# A minibinder on a RimJ/RimL acetyltransferase

The surface this binder covers spans several strands of the target, a proline-rich stretch and an acidic segment that runs into serine and threonine. The target is a RimJ/RimL family protein N-acetyltransferase from Alphaproteobacteria, possibly just one domain of it. The binder has 79 residues and meets it with two helices. All structures and outcomes here come from computation, not experiment.

Target: MDYSFETDRLTVTHWRADLADPEARRALELTLPGILAPETTAFLPPHMQLGAAAEAATWIDARAAESDVCLVKTHDDMLLGLLILFVADEDERMVVRIGYLLDQAQWGKGYASELLAGLVDWCRGQVQSGGKPMELIGGVEADNGASIRVLEKAGFALEGDTSTDTNRYYHLQVE

Starting binder: SEEEKRKKKKRLRRGIQWTIFLTTKTAEKIVMFLEAIDSGDWSGEAKQQFKEFIPKLVVGKEKEKKHLEILVERYEAVN

Here is the predicted structure of the unmutated complex.
């Protein structure tokens, strides 16, 4: 699955082609440190944080080895952020944990909600075209009200068995 | 019911797996602990190994480590 789609303002493409092209790879290495600023990454696990701009290539390799990553761009090719997907292909369904990060300068413009709505629509299209049912999972710290609102607006519901006072998990079944 | 227990264990297993963004080595260790719980071998030695494992996790924050401990306790309690 390539997870590529468009929304009203966003072009979302799997970064596989960019990583395979040395010039595109270098451009990404130069651009990502600004997007991975401390404020953007403060709530990510330690292994997903960028320590220094010079570590961008290692960071990209680590994400590519563990996940499917899409570049999130405006239609005029400005990189806004990343959509990070951890995919488990199970017998009965695809299970997809969703992470995203957006350049802090672009917050408050509805891009996160638009991104997630677009992803959900793409997943529905895959299932309607005969793909496996999908379960989408968003994990968030319990005090991150902005991310919780984004998940709820996209139709995700709190899953009580896996949620605690510190971390909450929101699920959406695509059937 | 047994079906409800099985579904709850599956949800907990997934939540545990995603909480720590597993490396292969960490995932294998977590699977060993869950298998010990499922087989009834969740003894003092296995519990001690688990207690020693949590502080050594390089992924996740202290909140996520506490979250993981709670989910494993919930997994045990399903039985």
């Amino acid at each position: 699955m390539d997870y590529s789609f468009e929304t009203d303002r966003l072009t979302v493409t799997h970064w596989r082609a960019d990583l395979a092209d040395p010039e595109a790879r270098r451009a990404l290495e130069l651009t990502l440190p600004g997007i991975l600023a401390p404020e953007t990454t403060a709530f990510l696990p330690p292994h997903m944080q960028l320590g220094a701009a010079a570590e961008a290539a290692t960071w990209i390799d680590a994400r590519a080895a563990e996940s499917d990553v899409c570049l999130v761009k405006t239609h005029d090719d400005m990189l806004l952020g990343l959509l990070i997907l951890f995919v488990a292909d199970e017998d009965e369904r695809m299970v997809v944990r969703i992470g995203y990060l957006l350049d802090q300068a672009q917050w408050g413009k509805g891009y996160a909600s638009e991104l997630l709505a677009g992803l959900v629509d793409w997943c529905r299209g895959q299932v309607q075209s005969g793909g496996k049912p999908m379960e989408l999972i968003g994990g968030v710290e319990a005090d991150n009200g902005a991310s919780i609102r984004v998940l709820e607006k996209a139709g995700f519901a709190l899953e009580g068995d896996t949620s605690t006072d510190t971390n909450r998990y929101y699920h959406l079944q695509v059937e | 019911s047994e079906e409800e227990k099985r579904k709850k264990k599956k949800r907990l297993r997934r939540g545990i797996q995603w909480t720590i963004f597993l490396t292969t080595k960490t995932a294998e260790k977590i699977v060993m602990f869950l298998e010990a719980i499922d087989s009834g071998d969740w003894s003092g030695e296995a519990k001690q190994q688990f207690k020693e494992f949590i502080p050594k996790l390089v992924v996740g924050k202290e909140k996520e480590k506490k979250h993981l401990e709670i989910l494993v306790e919930r997994y045990e309690a399903v039985n």

Every swap is made in the binder, and each variant is compared with the incumbent, the best design up to that point.

## K61Y, L71P and R74N

What happens when the second helix takes K61Y, L71P and R74N together? Predicted affinity is far lower, and the variant has no reliable placement on the target. In the incumbent, K61 pairs with target E141 and hydrogen-bonds to the target backbone at A42, L71 rests on target T162, and R74 bonds to the backbone of target D161 and S163. Two positive charges go and proline tends to break helices, but the blame cannot be divided.

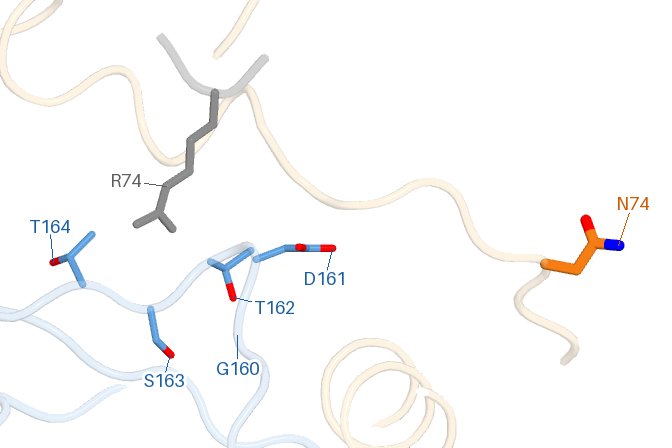
R74N laid onto the earlier pose, with the old side chain gray, the new one orange and target residues G160 to T164 blue. Here and below, any dashes link polar atoms that lie close in one sampled model; a bond that most other predictions lack is treated as absent in the text.

## K8A, R11H and K61D

How does the binder fare with K8A, R11H and K61D? The modelled interface deteriorates sharply, leaving no credible pose. K8 and R11 in the first helix normally form salt bridges to target D161, and R11 also reaches target E159. Alanine and a mostly neutral histidine are poor substitutes, while D61 could repel target E141. Lost charge pairing is a plausible cause, though no swap is isolated.

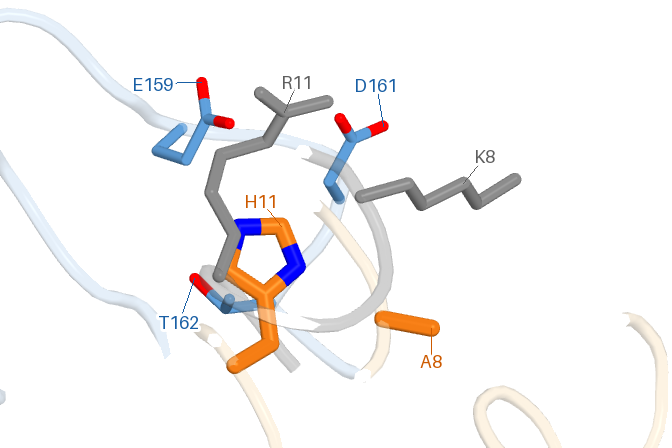
R11H and K8A beside target E159, D161 and T162.

## L12I

Does L12I, in the first helix, make a difference? Predicted affinity is about the same, so the incumbent stays. Leucine lies against target D161, whereas isoleucine only grazes target D161 and T162, and binder R14 loses its contact with target V95. A similar hydrophobic side chain seems adequate here, even with a looser fit.

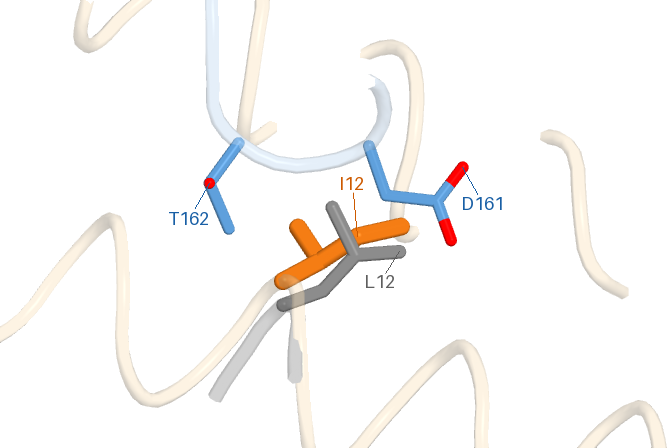
L12I beside target D161 and T162.

## Q17A, K65L and R74Q

What comes of combining Q17A, K65L and R74Q? The set is predicted to destabilize the complex severely, and no convincing pose emerges. Neither Q17 nor K65 has a steady target contact in the incumbent. Suspicion therefore falls on losing R74's hydrogen bonds to the backbone of target D161 and S163, although indirect effects of the other swaps remain possible.

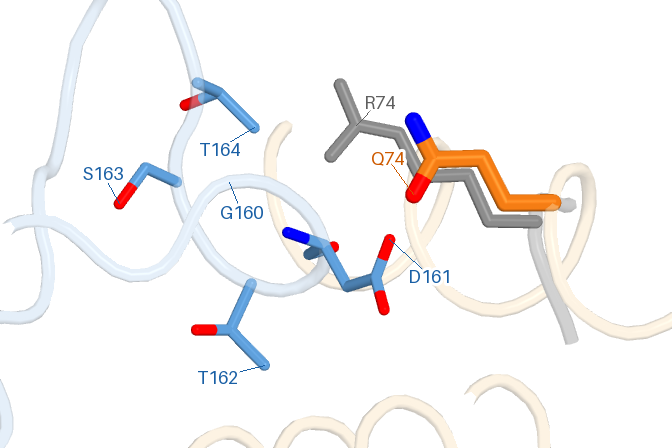
R74Q laid onto the earlier pose, near target G160 to T164.

## T19E, F21R and H67I

And if T19E, F21R and H67I arrive together? Predicted affinity is much lower, with the binder's position left uncertain. T19 loses the hydroxyl suited to its hydrogen bond with target Y169. F21, which sits against target P45, H47, M48 and F86, trades a ring for a charge. Isoleucine cannot make H67's hydrogen bonds to target T164 and the backbone of T162. Any of these could matter.

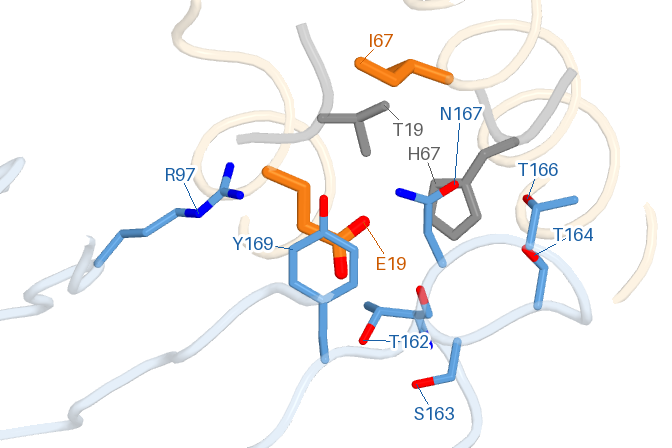
H67I and T19E laid onto the earlier pose, near target R97, T162, T164 and Y169.

## H67Q

What does H67Q do in the second helix? The modelled interface is essentially unchanged in quality, and the swap is not kept. Glutamine preserves both hydrogen bonds, to target T164 and the backbone of T162, but gives up the ring's packing against target S163, N167 and Y169. This suggests that hydrogen bonding matters more here than the ring does.

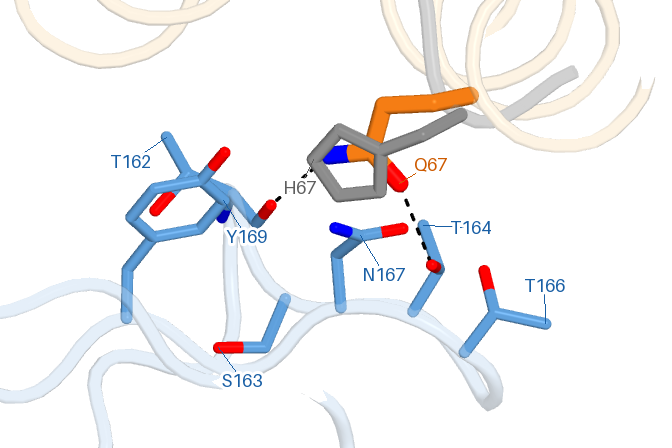
H67Q among target T162, S163, T164, N167 and Y169.

## R74N

How does R74N behave alone? It is predicted to destabilize the complex greatly, and the binder finds no dependable pose. Arginine offers a long, positively charged hydrogen-bond donor to the backbone of target D161 and S163. Asparagine is neutral and probably too short to do the same. This swap could by itself account for the earlier result with K61Y and L71P, though that does not clear those two.

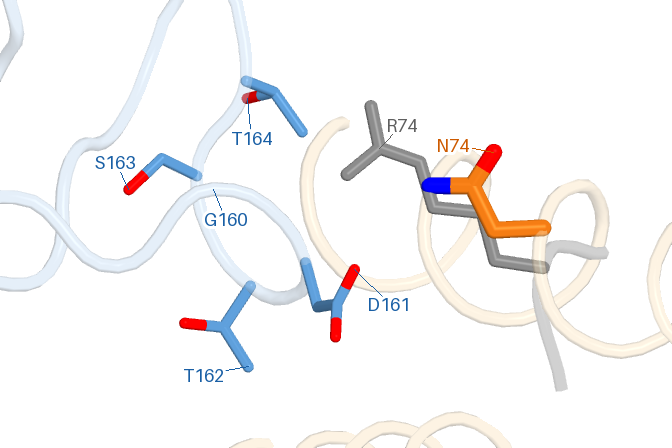
R74N alone, laid onto the earlier pose near target G160 to T164.

## R14K, E64T and R74Y

Where do R14K, E64T and R74Y leave the design? Predicted affinity is again far lower, without a trustworthy pose. Lysine keeps the charge with which R14 pairs with target E90 and E135, and E64 only brushes target P45 and N167 to begin with. Replacing R74 looks the likeliest cause, since neutral residues both small and large have now accompanied the same result.

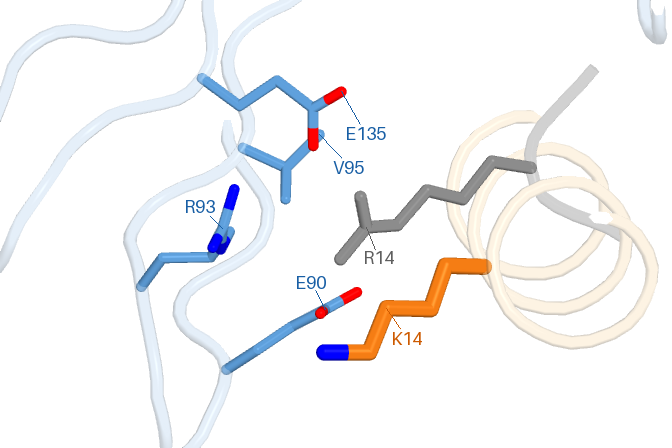
R14K laid onto the earlier pose, near target E90, R93, V95 and E135.

## R14E, F21W and K65L

What is the effect of R14E, F21W and K65L together? The modelled interface improves, and this variant becomes the incumbent with all three swaps. Position 14 faces mixed charges. Arginine pairs with target E90 and E135 but sits close to target R93, while glutamate pairs with R93 and sits close to E90. The larger ring of W21 keeps target H47 and F86 and exchanges P45 and M48 for E66. Position 65 has no steady target contact either way. The new charge pairing or the broader ring may help, but neither can be credited alone.

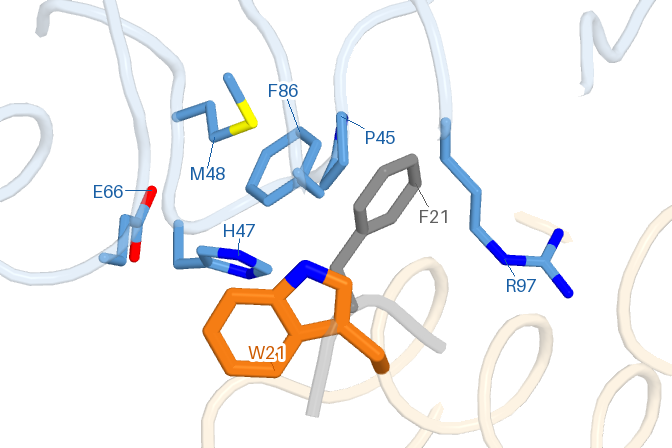
F21W among target P45, H47, M48, E66, F86 and R97.

## W18F

What follows from W18F in the first helix? Predicted affinity is lower, so tryptophan stays. In the incumbent, W18 lies against three strand residues of the target: F86, R97 and Y169. Phenylalanine keeps the first two and loses Y169, although binder K25 gains contact with target H47. The double ring appears better sized to span this patch.

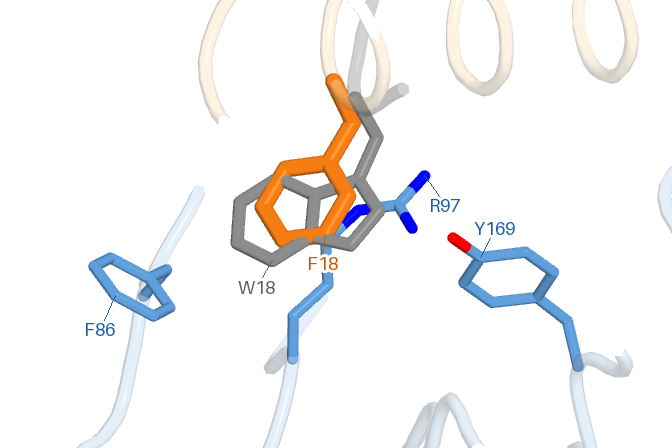
W18F against target F86, R97 and Y169.

## Q17S

How does the neighbouring swap Q17S turn out? It is predicted to destabilize the complex and is dropped. Neither side chain touches the target steadily, so direct contacts do not explain the result. Binder E14 does come close to the like-charged target E135, and serine favors helices less than glutamine, but these are only possible contributors.

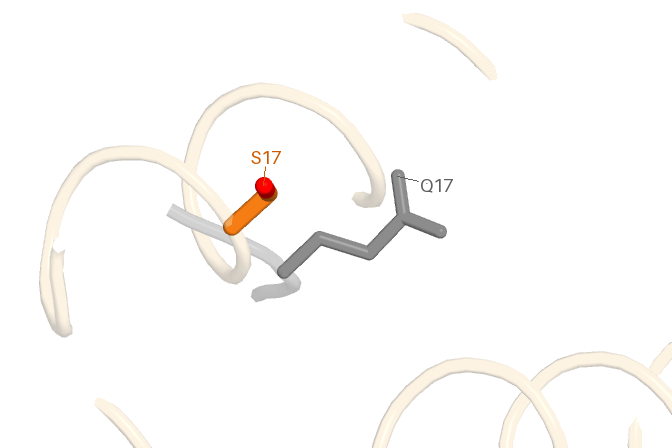
Q17S, with no target residue close enough to be drawn.

## I70L

What about I70L in the second helix? The modelled interface deteriorates, and isoleucine is retained. Both residues press against target T164, so the contacts offer no clear reason. Isoleucine branches nearer the backbone, and that shape may fit the threonine better.

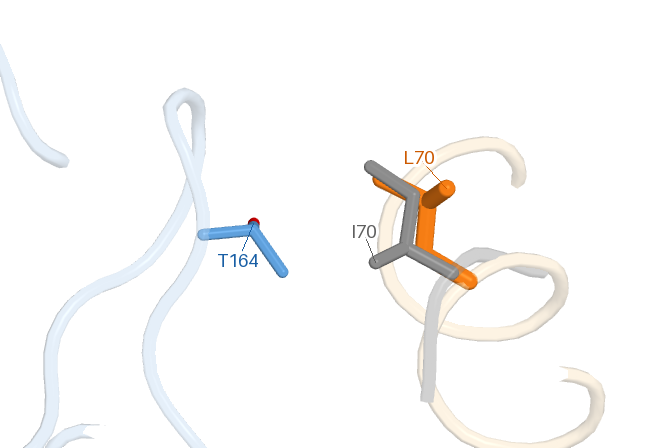
I70L beside target T164.

## K7E, E14R and W21F

What happens when K7E is combined with E14R and W21F? Predicted affinity is far lower, and no pose can be trusted. K7 has no steady target contact. The other swaps restore starting residues, removing the glutamate that pairs with target R93 and shrinking the ring that meets target H47, E66 and F86. The starting design has a pose with R14 and F21, so their effect may depend on the rest of the sequence.

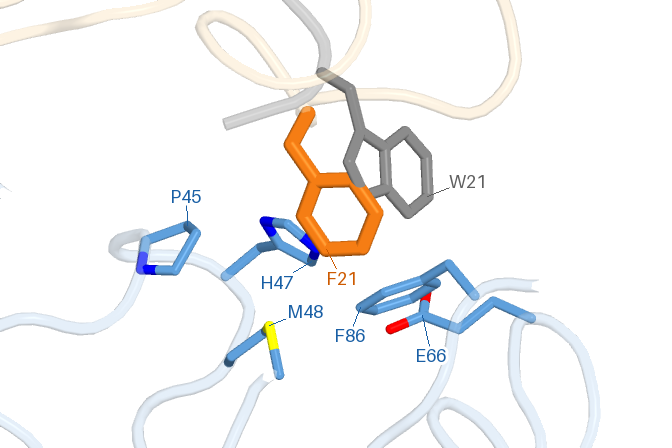
W21F near target P45, H47, M48, E66 and F86.

## L22V

Does L22V, in the first helix, change anything? Predicted affinity holds roughly level, and the incumbent stands. Valine keeps the contact with target P45, and its backbone hydrogen-bonds to target H47. Binder K25 gains contact with target H47 and a salt bridge to E66, but nears the like-charged target R63, while binder H67 loses its bond to the backbone of target T162. These gains and losses may cancel.

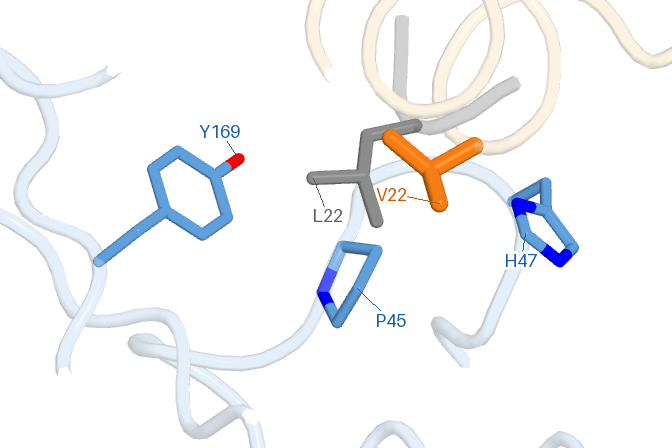
L22V near target P45, H47 and Y169.

## K7E

What does K7E do by itself? Predicted affinity is far higher, and the variant takes over as incumbent. Position 7 has no steady target contact before or after, but the pose shifts. Binder K25 now meets target H47, and binder K29 hydrogen-bonds to that residue's backbone. Meanwhile, binder K10 loses its salt bridge to target E90, binder K63 lets go of target D143 and T166, and binder E14 nears target E135.

The benefit seems indirect: glutamate may steady a helix crowded with lysine and arginine, favoring the new placement. The result also suggests that the earlier loss with K7E depended on one or both reversions that came with it.

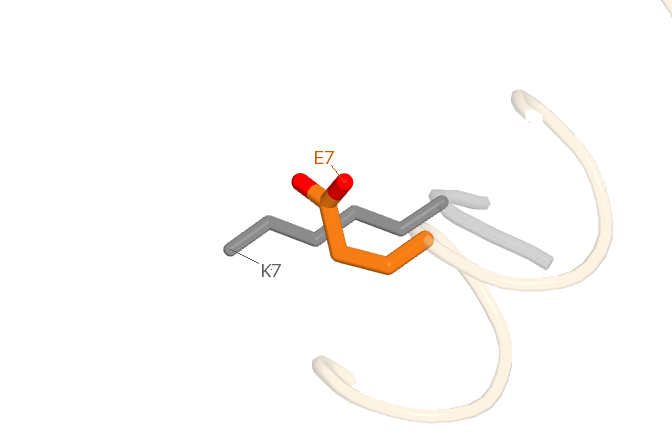
K7E, with no target residue near enough to be drawn.

## L12D

How does L12D compare? The modelled interface deteriorates drastically, with no well-defined pose, and leucine stays. L12 rests against target D161, so aspartate would put one negative charge beside another. Repulsion and lost hydrophobic packing are likely reasons, consistent with the tolerance for isoleucine here.

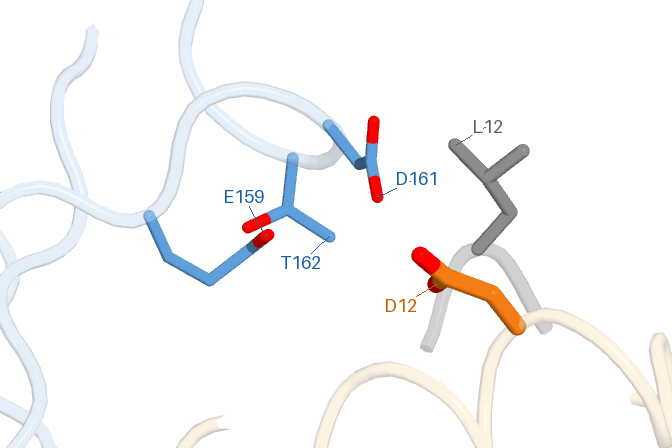
L12D laid onto the earlier pose, near target E159, D161 and T162.

## The resulting design

The best design overall carries K7E, R14E, F21W and K65L. Its predicted affinity is far higher than the start's, and its interface is modelled with confidence.

Final binder: SEEEKREKKKRLREGIQWTIWLTTKTAEKIVMFLEAIDSGDWSGEAKQQFKEFIPKLVVGKEKELKHLEILVERYEAVN

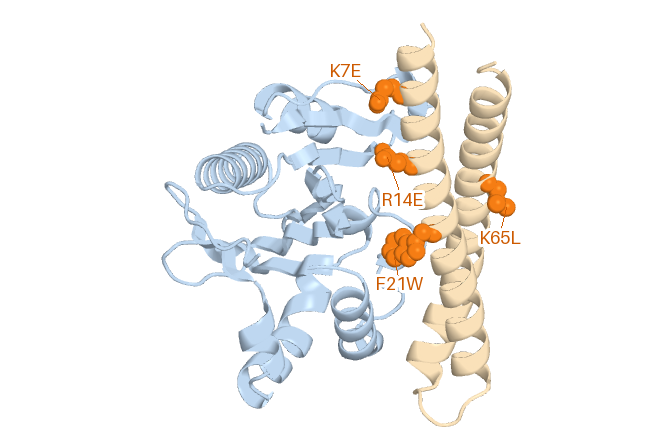
The whole final complex, with the target pale blue, the binder pale orange and the side chains that differ from the start as orange spheres.

## What this target wants from a binder

Along target E159 to T164, the predictions favor positive charge and hydrogen-bond donors. Binder R74, which bonds to the target backbone at G160, D161 and S163, has the clearest support. K8 and R11 supply salt bridges, though they are changed only in combination. Position 67 accepts histidine or glutamine, position 12 accepts leucine or isoleucine, and position 70 prefers isoleucine to leucine.

Around target F86, the predictions favor large rings: W18 on its own evidence, and W21 in company with E14, which pairs with target R93. In the final model, binder K29, M32, F33, W42, F50, F53 and L57 also cover parts of the target from P46 to T58, a largely hydrophobic set that no swap tests.

Away from direct contact, glutamate is favored over lysine at binder position 7, provided E14 and W21 are present, and glutamine over serine at 17. The predictions argue against replacing R74, shrinking W18, or placing an acid at position 12 beside target D161.